Biochemist: The target is a putative pterin-4-alpha-carbinolamine dehydratase from Zhouia amylolytica, and the binder is an antibody Fv with a heavy and a light chain. Every structure and every verdict on binding here is computed by a structure prediction model; no assay has measured any of it. Residues are numbered sequentially along each chain.
Target sequence: MSILSEDLIKIKLQELEYWDYIDGALHTSLDFKSFRDAFAMMTRIAFEAEAQNHHPDWSNVYNNLSIKLFTHDAGGVTEKDIKMATSIENIIKGE
Starting binder: VH: DVQLQESGPSLVKPSQTLSLTCSVTGDSRHVAAQSWIRKFPGNRLEYMGYVSNFRRTYYNPSLKSRISITRDTSKNQYYLDLNSVTTEDTATYYCANKRLSYWGQGTLVTVSA VL: DIVLTQSPATLSVTPGNSVSLSCRASQSVSSLLHWYQQKSHESPRLLIKYAEVLESGIPSRFRGRGRGTRFRLSINSVETEDFGMYFCQQDKTTPYTFGGGTKLEIK

Backbone model:
């Protein structure tokens, strides 16, 4: 499992509207209409994270969900992070 | 489908602040980060900056501290403020998504006394 | 800043013929170069992303090639709807920049 170069990360992120590459990790912040909606989204993401065996570093305050993706074992962003970010983006878009 | 539309004044006086709104309609889930681009007379395009979904901003250094790009996710609106304008800021202003695949129609802003 | 130099500035062509437009970067942009078409009184339209990938809905007569500092946009069998301005754009290195454009016009 290898760390992706910044150039390759930028290419991969061009198809992802929600994600930024910041300080060596992928980041997004989502605002929902309610806590209920935020928690429901977290639940959907949790099932996907378990299916991929790749779990986000995330936090939720009321209607906001902040998500950080990083591969600790590799010490950087890997294809696992891009795959998870893509899956989350698809969930957000209703795909 | 998603649509972006710029709105704001078409005429601004020198030294004032140019303020534009980008409204996103349709399937707004396809626009999370938003960019502003302007086209000067003579067909020169300039990437002005963006605001991301993580509330990060990027501003073109040529605009330095004059530019502010903000968002209101509850309204699906994004805002451009450009301070202390001069006649050199006369241009057509476009809003677009992150990968510049969806563009608004553009709005011509003239800066003159 | 990465300067993108497009050539020629104007290209006159008879419909049905093929053309090729050039974009040269002052330093490597890898594959992070994109092509846009802008017709008179319209907004720019994304044609080619990542140097060589056709955007959905764009006719297959458009083709992009290149990597690093040299890029080309080809249009096979130009149609009357293809006339207008063509811009390259890079987003590898901030500030993101556009080329000066090539005007494709009827001969």
């Amino acid at each position: 499992m290898s760390i992706l170069s910044e150039d390759l990360i930028k290419i991969k992120l061009q198809e992802l509207e929600y994600w930024d590459y910041i300080d060596g990790a992928l980041h997004t912040s989502l605002d929902f209409k309610s806590f209920r909606d935020a928690f429901a989204m977290m639940t959907r993401i949790a099932f996907e994270a378990e299916a991929q065996n790749h779990h986000p570093d995330w936090s939720n305050v009321y209607n906001n969900l902040s998500i950080k993706l990083f591969t600790h074992d590799a010490g950087g962003v890997t294809e696992k992070d891009i795959k998870m970010a893509t899956s989350i983006e698809n969930i957000i878009k209703g795909e | 489908d998603v649509q972006l539309q710029e709105s704001g004044p078409s005429l601004v006086k020198p030294s004032q602040t140019l303020s534009l709104t980008c409204s996103v309609t349709g399937d707004s889930r396809h626009v999370a980060a938003q960019s502003w681009i302007r086209k000067f007379p003579g067909n020169r395009l300039e990437y002005m900056g963006y605001v991301s979904n993580f509330r990060r901003t990027y501003y073109n250094p040529s605009l330095k501290s004059r530019i502010s790009i903000t968002r209101d996710t509850s309204k699906n609106q994004y805002y451009l403020d450009l301070n202390s304008v001069t006649t050199e800021d006369t241009a057509t202003y476009y809003c677009a998504n992150k990968r510049l695949s969806y563009w608004g129609q553009g709005t011509l802003v003239t800066v003159s006394a | 800043d990465i300067v993108l130099t497009q050539s020629p500035a104007t290209l006159s062509v008879t419909p049905g013929n093929s053309v090729s437009l050039s974009c040269r970067a002052s330093q490597s942009v890898s594959s992070l170069l994109h092509w846009y078409q802008q017709k008179s009184h319209e907004s720019p339209r994304l044609l080619i992303k990542y140097a060589e990938v056709l955007e959905s809905g764009i006719p297959s007569r458009f083709r992009g090639r290149g990597r690093g500092t040299r890029f080309r946009l080809s249009i096979n069998s130009v149609e009357t709807e293809d006339f207008g301005m063509y811009f390259c754009q890079q987003d590898k290195t901030t500030p993101y920049t556009f080329g000066g454009g090539t005007k494709l016009e009827i001969k």

Biochemist: The first step pairs two edits, heavy F54T in CDR-H2 and light D91F in CDR-L3. Does heavy F54T/light D91F leave the binder binding the target better or worse than the running best, which is the starting design?

Structural biologist: Better, and by a large predicted margin, so both edits are carried forward. Heavy F54 packs on the target's I22, H27, T28 and S29; T54 keeps H27 and T28 and adds a hydrogen bond to D20. Light D91 hydrogen-bonds to the target's Q14, while F91 packs on it. A small polar side chain probably suits the mostly polar patch around heavy 54, but the step can't divide the credit between the two edits.

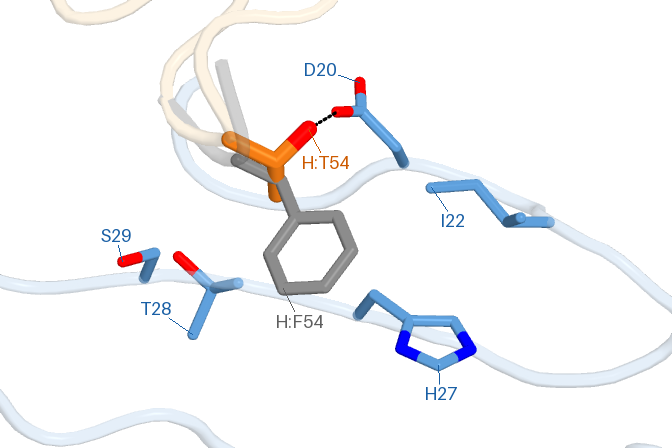
Close-up of heavy F54T, with the old side chain in gray, the new one in orange and the target's D20, I22, H27, T28 and S29 in blue. Here and below, any dashes link polar atoms that lie close in one sampled model; a bond that most other predictions lack is treated as absent in the text.

Biochemist: Next come heavy A32L in CDR-H1 and light L32F in CDR-L1. Would A32L/L32F strengthen how the binder grips the target?

Structural biologist: No, the predicted grip weakens, and the running best stays. Heavy A32 packs on the target's E17 and Y18, and L32 there keeps only Y18. Light L32 packs on D7, K10 and I11, and F32 keeps only I11. Both larger side chains touch less than the ones they replace, perhaps because they fit less well, but which one does the harm is unresolved.

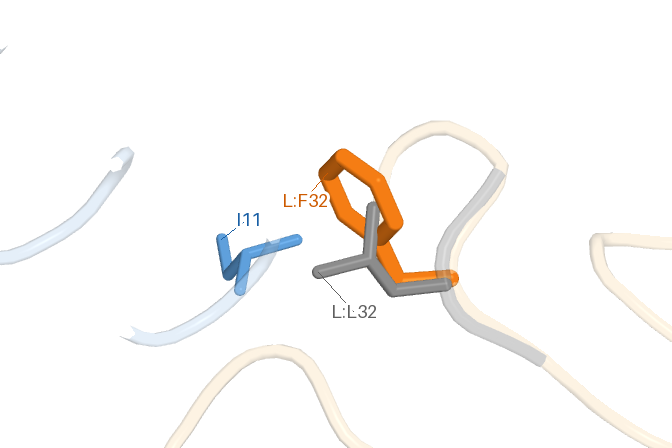
Close-up of light L32F beside the target's I11, with the old binder laid onto the new pose.

Biochemist: Light K92 is in CDR-L3. How would you classify the effect of K92D on binding: increased, decreased or unchanged?

Structural biologist: Decreased, by prediction, so K92 stays. This lysine forms a salt bridge with the target's D7, packs on it, and makes a backbone hydrogen bond to K10. D92 has no steady contact with the target. The likely reason is charge: an aspartate can't pair with another acid.

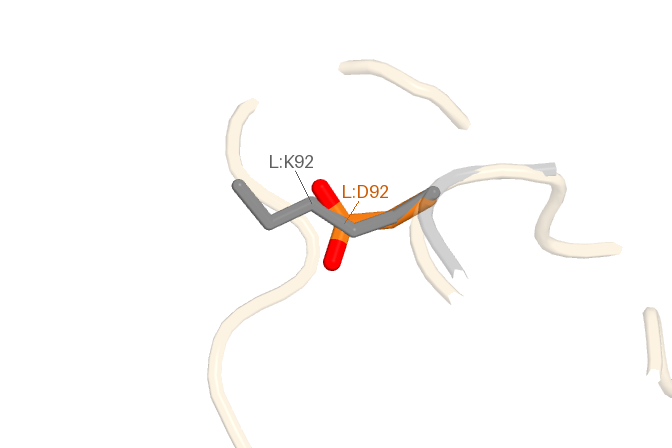
Close-up of light K92D, with the old binder laid onto the new pose and no target residue close enough to be drawn.

Biochemist: Now heavy H30D in CDR-H1 together with heavy K98Y in CDR-H3. Is it correct to say that H30D/K98Y outperforms the running best?

Structural biologist: Incorrect; the two are predicted to be on par, and neither edit is kept. H30 packs on the target's K93, where D30 makes only slight contact. K98 hydrogen-bonds to the backbone of L13, L16 and W19 and packs on E17; Y98 has just a hydrogen bond to D20. Meanwhile the neighboring heavy R99 gives up its salt bridge with E15 and bonds to the backbone of L13 and L16. That takeover may offset the loss of the lysine.

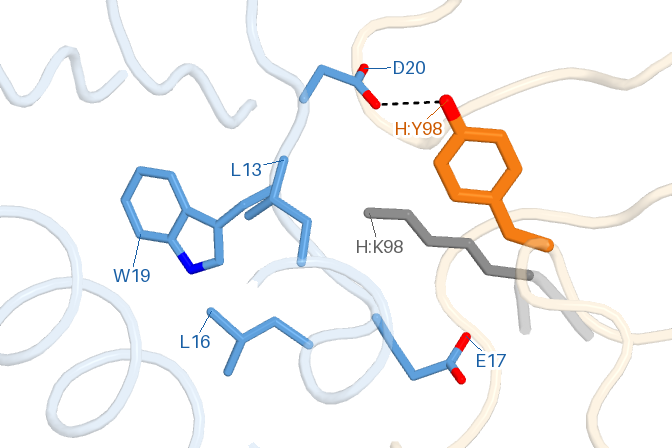
Close-up of heavy K98Y with the target's L13, L16, E17, W19 and D20.

Biochemist: Back to heavy A32 in CDR-H1, this time with A32V alone. Does it bind the target more tightly than the running best does?

Structural biologist: No, just as tightly, according to the model, and A32 remains. Alanine and valine both pack on the target's E17 and Y18. The extra bulk is modest, and it seems to be tolerated without adding anything.

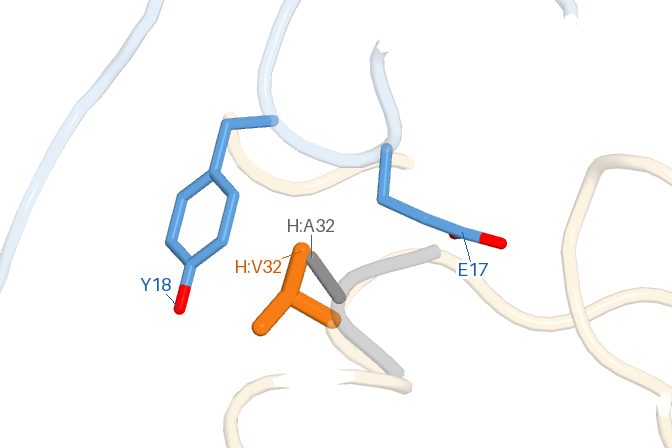
Close-up of heavy A32V with the target's E17 and Y18.

Biochemist: Heavy N53 sits in CDR-H2. Does N53I leave the binder better or worse than the running best?

Structural biologist: Neither; predicted binding looks about equal, and the running best is unchanged. N53 packs on the target's Y18 and hydrogen-bonds to T28 and to the backbone of S29. I53 loses both bonds but packs on Y18 and T28. Greasy packing may make up for the lost polar contacts.

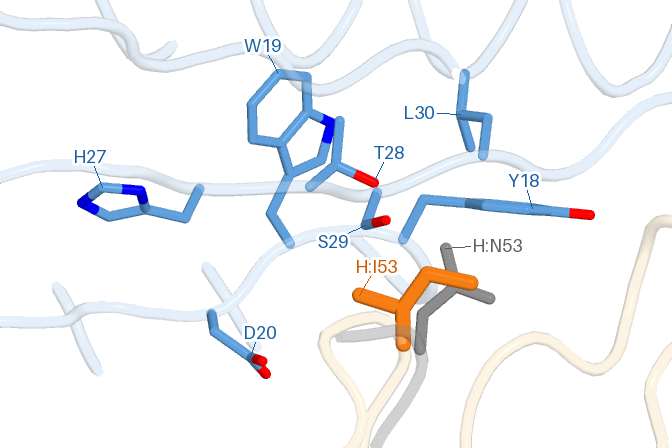
Close-up of heavy N53I with the target's Y18, W19, D20, H27, T28, S29 and L30.

Biochemist: Then light F91Y in CDR-L3, which adds a single hydroxyl. Would that strengthen the grip on the target?

Structural biologist: No, the model has it weakening, so F91 stays. Either ring packs on the target's Q14, so the direct contact doesn't explain the result. The differences lie elsewhere: heavy N53 loses its packing on Y18, and light L32 and K92 lose theirs on D7. Why one hydroxyl would go with those losses is unclear.

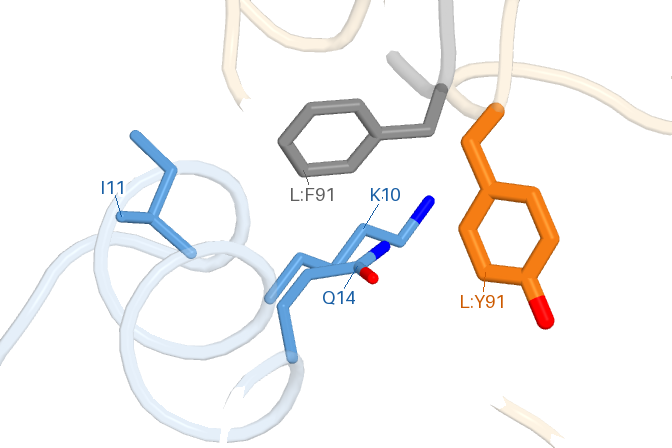
Close-up of light F91Y with the target's K10, I11 and Q14.

Biochemist: Two light-chain edits next, L32E in CDR-L1 and F91D in CDR-L3. Classify the effect of L32E/F91D: increased, decreased or unchanged?

Structural biologist: Decreased, and the predicted drop is large; neither edit is adopted. L32 packs on the target's D7, K10 and I11, while E32 reaches only I11. F91 packs on Q14, and D91 replaces that with a backbone hydrogen bond. An acid at light 32 is a poor match for I11 and sits in a region that includes the acidic D7, which plausibly hurts, though F91D may share the blame.

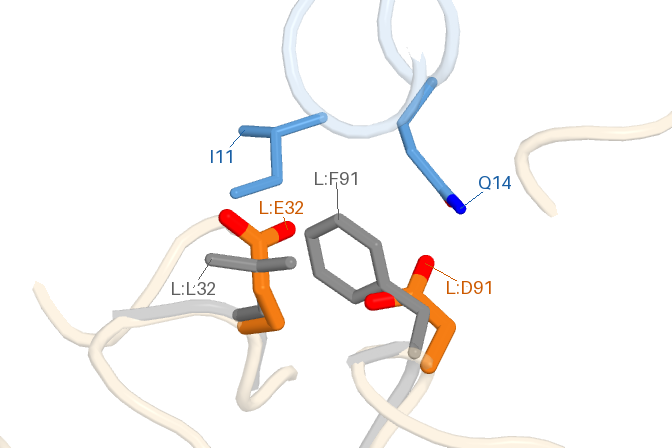
Close-up of light L32E/F91D with the target's I11 and Q14, the old binder laid onto the new pose.

Biochemist: Heavy N53I returns, now with light L32I. Is it correct to say that N53I/L32I outperforms the running best?

Structural biologist: Incorrect; it is predicted to underperform, and the running best holds. Heavy I53 packs on the target's Y18 but has neither of asparagine's hydrogen bonds. Light I32 packs on I11 alone, without leucine's contacts to D7 and K10. Heavy R55 also loses its salt bridge with D31. Since N53I alone comes out level, suspicion falls on L32I, or on the combination.

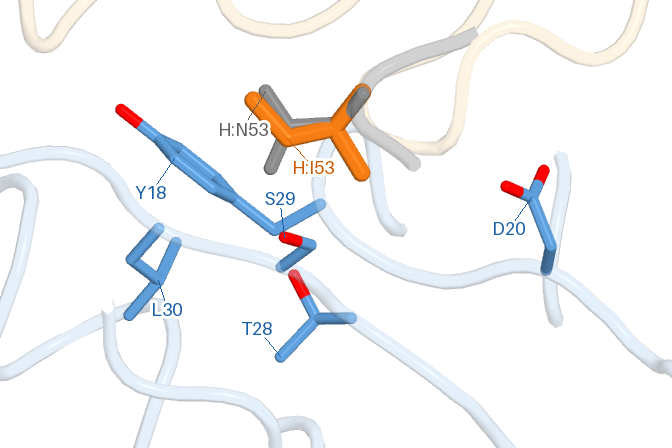
Close-up of heavy N53I, from the step that also carries light L32I, with the target's Y18, D20, T28, S29 and L30.

Biochemist: Light Y50P in CDR-L2 is tried with light F91G in CDR-L3. Does Y50P/F91G bind the target more tightly than the running best does?

Structural biologist: No, less tightly, in the model's view, and both original residues stay. Y50 packs on the target's I11, Q14 and E15 and hydrogen-bonds to E15; P50 has only a faint contact with E15. G91 swaps phenylalanine's packing on Q14 for a backbone hydrogen bond. The nearby light K49 loses its salt bridge with E15 too. Proline can't replace tyrosine's ring or hydroxyl, a likely part of the loss, but the edits aren't separated.

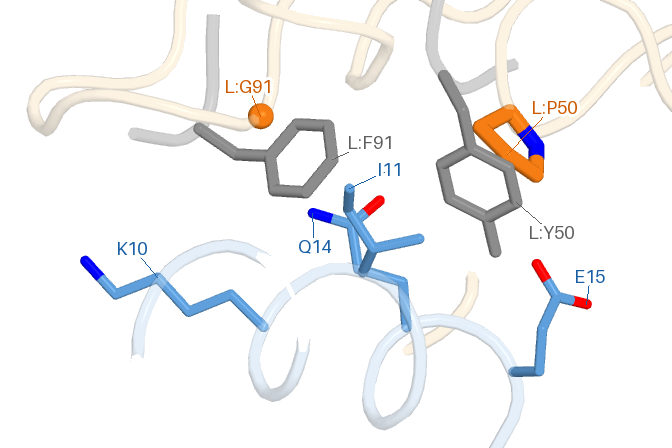
Close-up of light Y50P/F91G with the target's K10, I11, Q14 and E15.

Biochemist: Light K92 again, now as K92W. Better or worse than the running best?

Structural biologist: Worse, by prediction, so the lysine is retained. W92 packs on the target's I11 but has neither the salt bridge with D7 nor the backbone hydrogen bond to K10. A large aromatic ring brings no charge to offer D7, which fits the result.

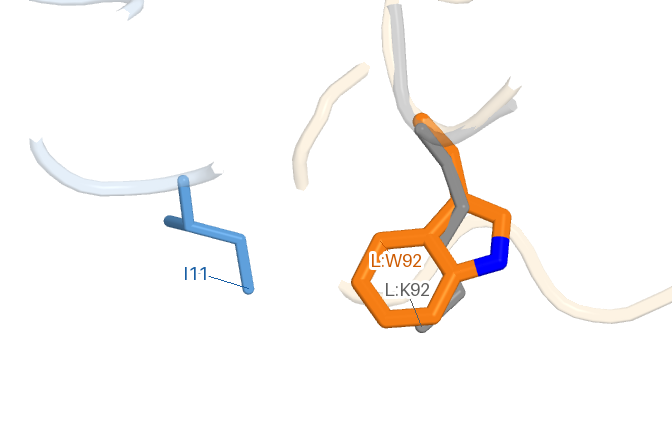
Close-up of light K92W with the target's I11, the old binder laid onto the new pose.

Biochemist: And light L32Y, on its own in CDR-L1. Would it strengthen how the binder grips the target?

Structural biologist: No, it is expected to weaken it, and L32 stays. Y32 still packs on the target's I11 but drops D7 and K10. Farther away, light H34 loses its hydrogen bond to Q14 and heavy R55 its salt bridge with D31. Leucine's size and shape seem to suit this spot better than a polar-tipped ring.

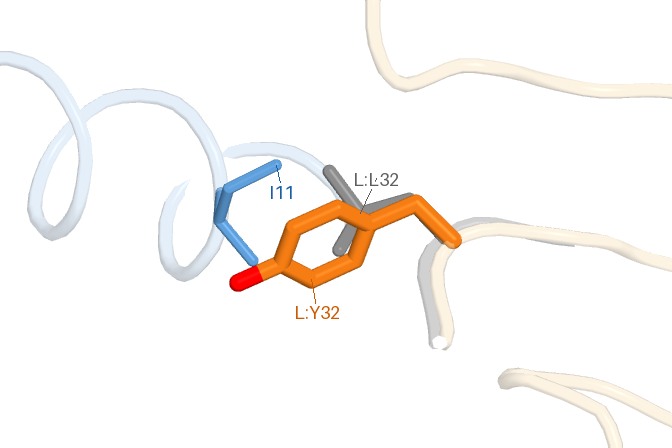
Close-up of light L32Y with the target's I11, the old binder laid onto the new pose.

Biochemist: Light F91S puts a small polar residue in CDR-L3. Increased, decreased or unchanged?

Structural biologist: Unchanged, as far as the model can tell, and F91 is kept. Phenylalanine packs on the target's Q14, whereas S91 hydrogen-bonds to it through both backbone and side chain. Polar bonding to a polar glutamine may stand in for the ring, even though light L32 loses its packing on D7 and K10.

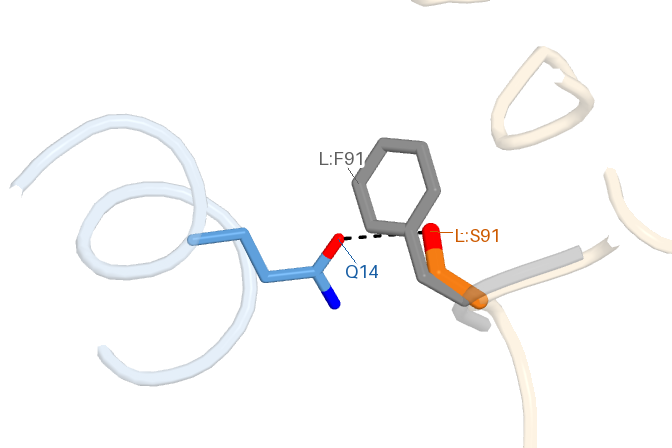
Close-up of light F91S with the target's Q14, the old binder laid onto the new pose.

Biochemist: Two CDR-H1 edits now, heavy R29H and heavy V31L. Is it correct to say that R29H/V31L outperforms the running best?

Structural biologist: Incorrect; it is predicted to underperform, and neither edit is taken up. R29 makes a backbone hydrogen bond to the target's Y18, and its side chain bonds to the backbone of K93 and packs on that residue. H29 has no steady contact. Position 31 makes only slight contact before and after. The shorter histidine probably can't replace arginine's reach, though V31L isn't tested alone.

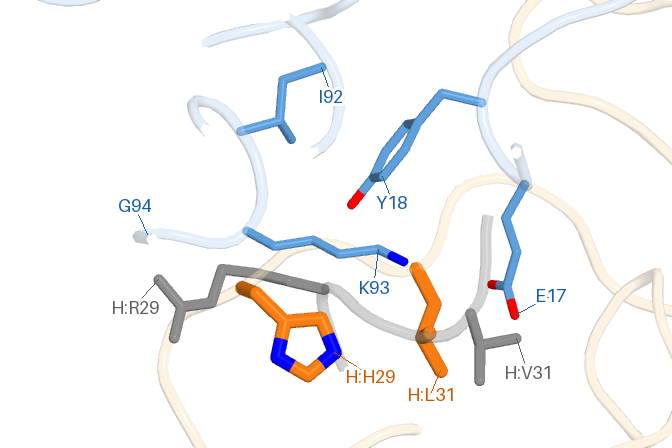
Close-up of heavy R29H/V31L with the target's E17, Y18, I92, K93 and G94.

Biochemist: Heavy K98 in CDR-H3 comes up once more, as K98H alone. Does it bind the target more tightly than the running best does?

Structural biologist: Yes, more tightly, by prediction, and K98H joins the running best. H98 itself has no steady contact with the target. Instead, heavy R99 packs on L13 and hydrogen-bonds to the backbone of L13 and L16, giving up its salt bridge with E15. Removing the lysine may free that space for arginine. K98Y brings a similar shift but only breaks even alongside H30D, so the contacts don't fully explain the gain.

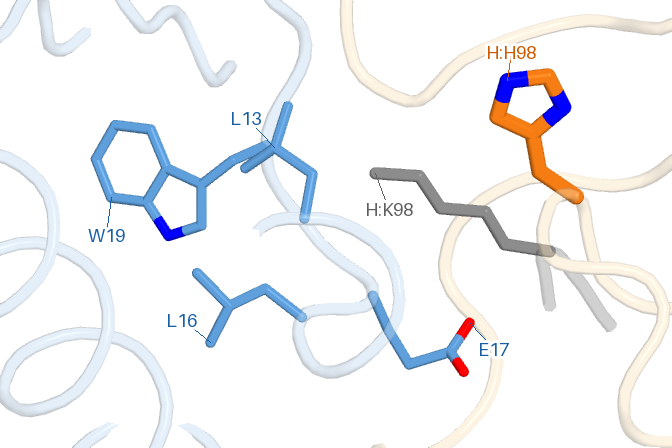
Close-up of heavy K98H with the target's L13, L16, E17 and W19.

Biochemist: Heavy R29K in CDR-H1 and heavy N53G in CDR-H2 are tried on that new running best. Does R29K/N53G leave it better or worse?

Structural biologist: Worse, by a large predicted margin, so both edits are dropped. K29 keeps the backbone hydrogen bond to the target's Y18 and the packing on K93, but not the side-chain bond to K93's backbone. G53 loses asparagine's packing on Y18 and its bonds to T28 and S29, leaving faint contact with D20 and S29. Glycine has no side chain to fill that role, a plausible cause, but the two losses can't be weighed separately.

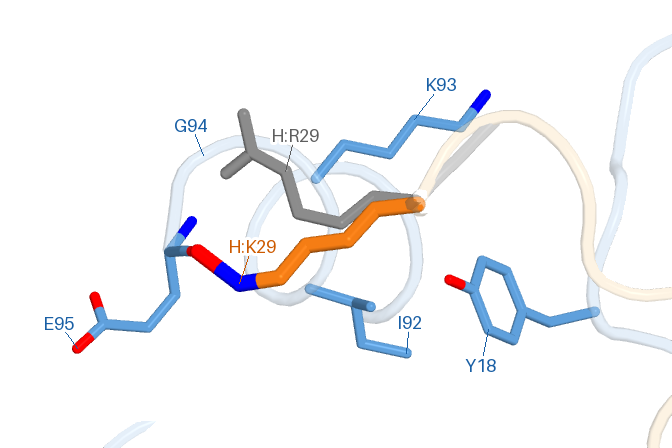
Close-up of heavy R29K with the target's Y18, I92, K93, G94 and E95.

Biochemist: Which design stands as the overall best?

Structural biologist: The one carrying heavy F54T, light D91F and heavy K98H, predicted to bind far better than the starting design.
Final binder: VH: DVQLQESGPSLVKPSQTLSLTCSVTGDSRHVAAQSWIRKFPGNRLEYMGYVSNTRRTYYNPSLKSRISITRDTSKNQYYLDLNSVTTEDTATYYCANHRLSYWGQGTLVTVSA VL: DIVLTQSPATLSVTPGNSVSLSCRASQSVSSLLHWYQQKSHESPRLLIKYAEVLESGIPSRFRGRGRGTRFRLSINSVETEDFGMYFCQQFKTTPYTFGGGTKLEIK

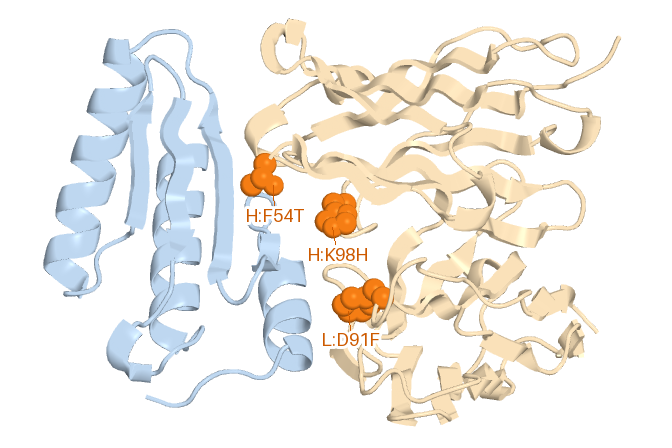
The whole final complex, with the target in pale blue, the binder in pale orange and the side chains that differ from the start as orange spheres.

Biochemist: So what does this target want from a binder?

Structural biologist: The predictions favor a basic residue at light 92, where lysine pairs with the target's D7; an acid and a tryptophan both do worse. Light 32 favors leucine against I11, D7 and K10: tyrosine alone is worse, as is every step containing phenylalanine, isoleucine or glutamate there.

On the heavy chain, keep R29 for Y18 and K93, though both its replacements are tested with partners. Position 53 accepts asparagine or isoleucine, but glycine is suspect. Position 32 tolerates alanine or valine; leucine is unproven. In CDR-H3, histidine at 98 is favored, with R99 gripping the backbone of L13, L16 and W19.

Threonine at heavy 54 belongs to a strong pair, its own share unknown. Light 91 accepts phenylalanine or serine, but not tyrosine. Light Y50 looks worth keeping for I11, Q14 and E15, with doubt, since proline is tried only alongside F91G. Above all, avoid adding acids near D7 or trading away side chains that reach several target residues at once.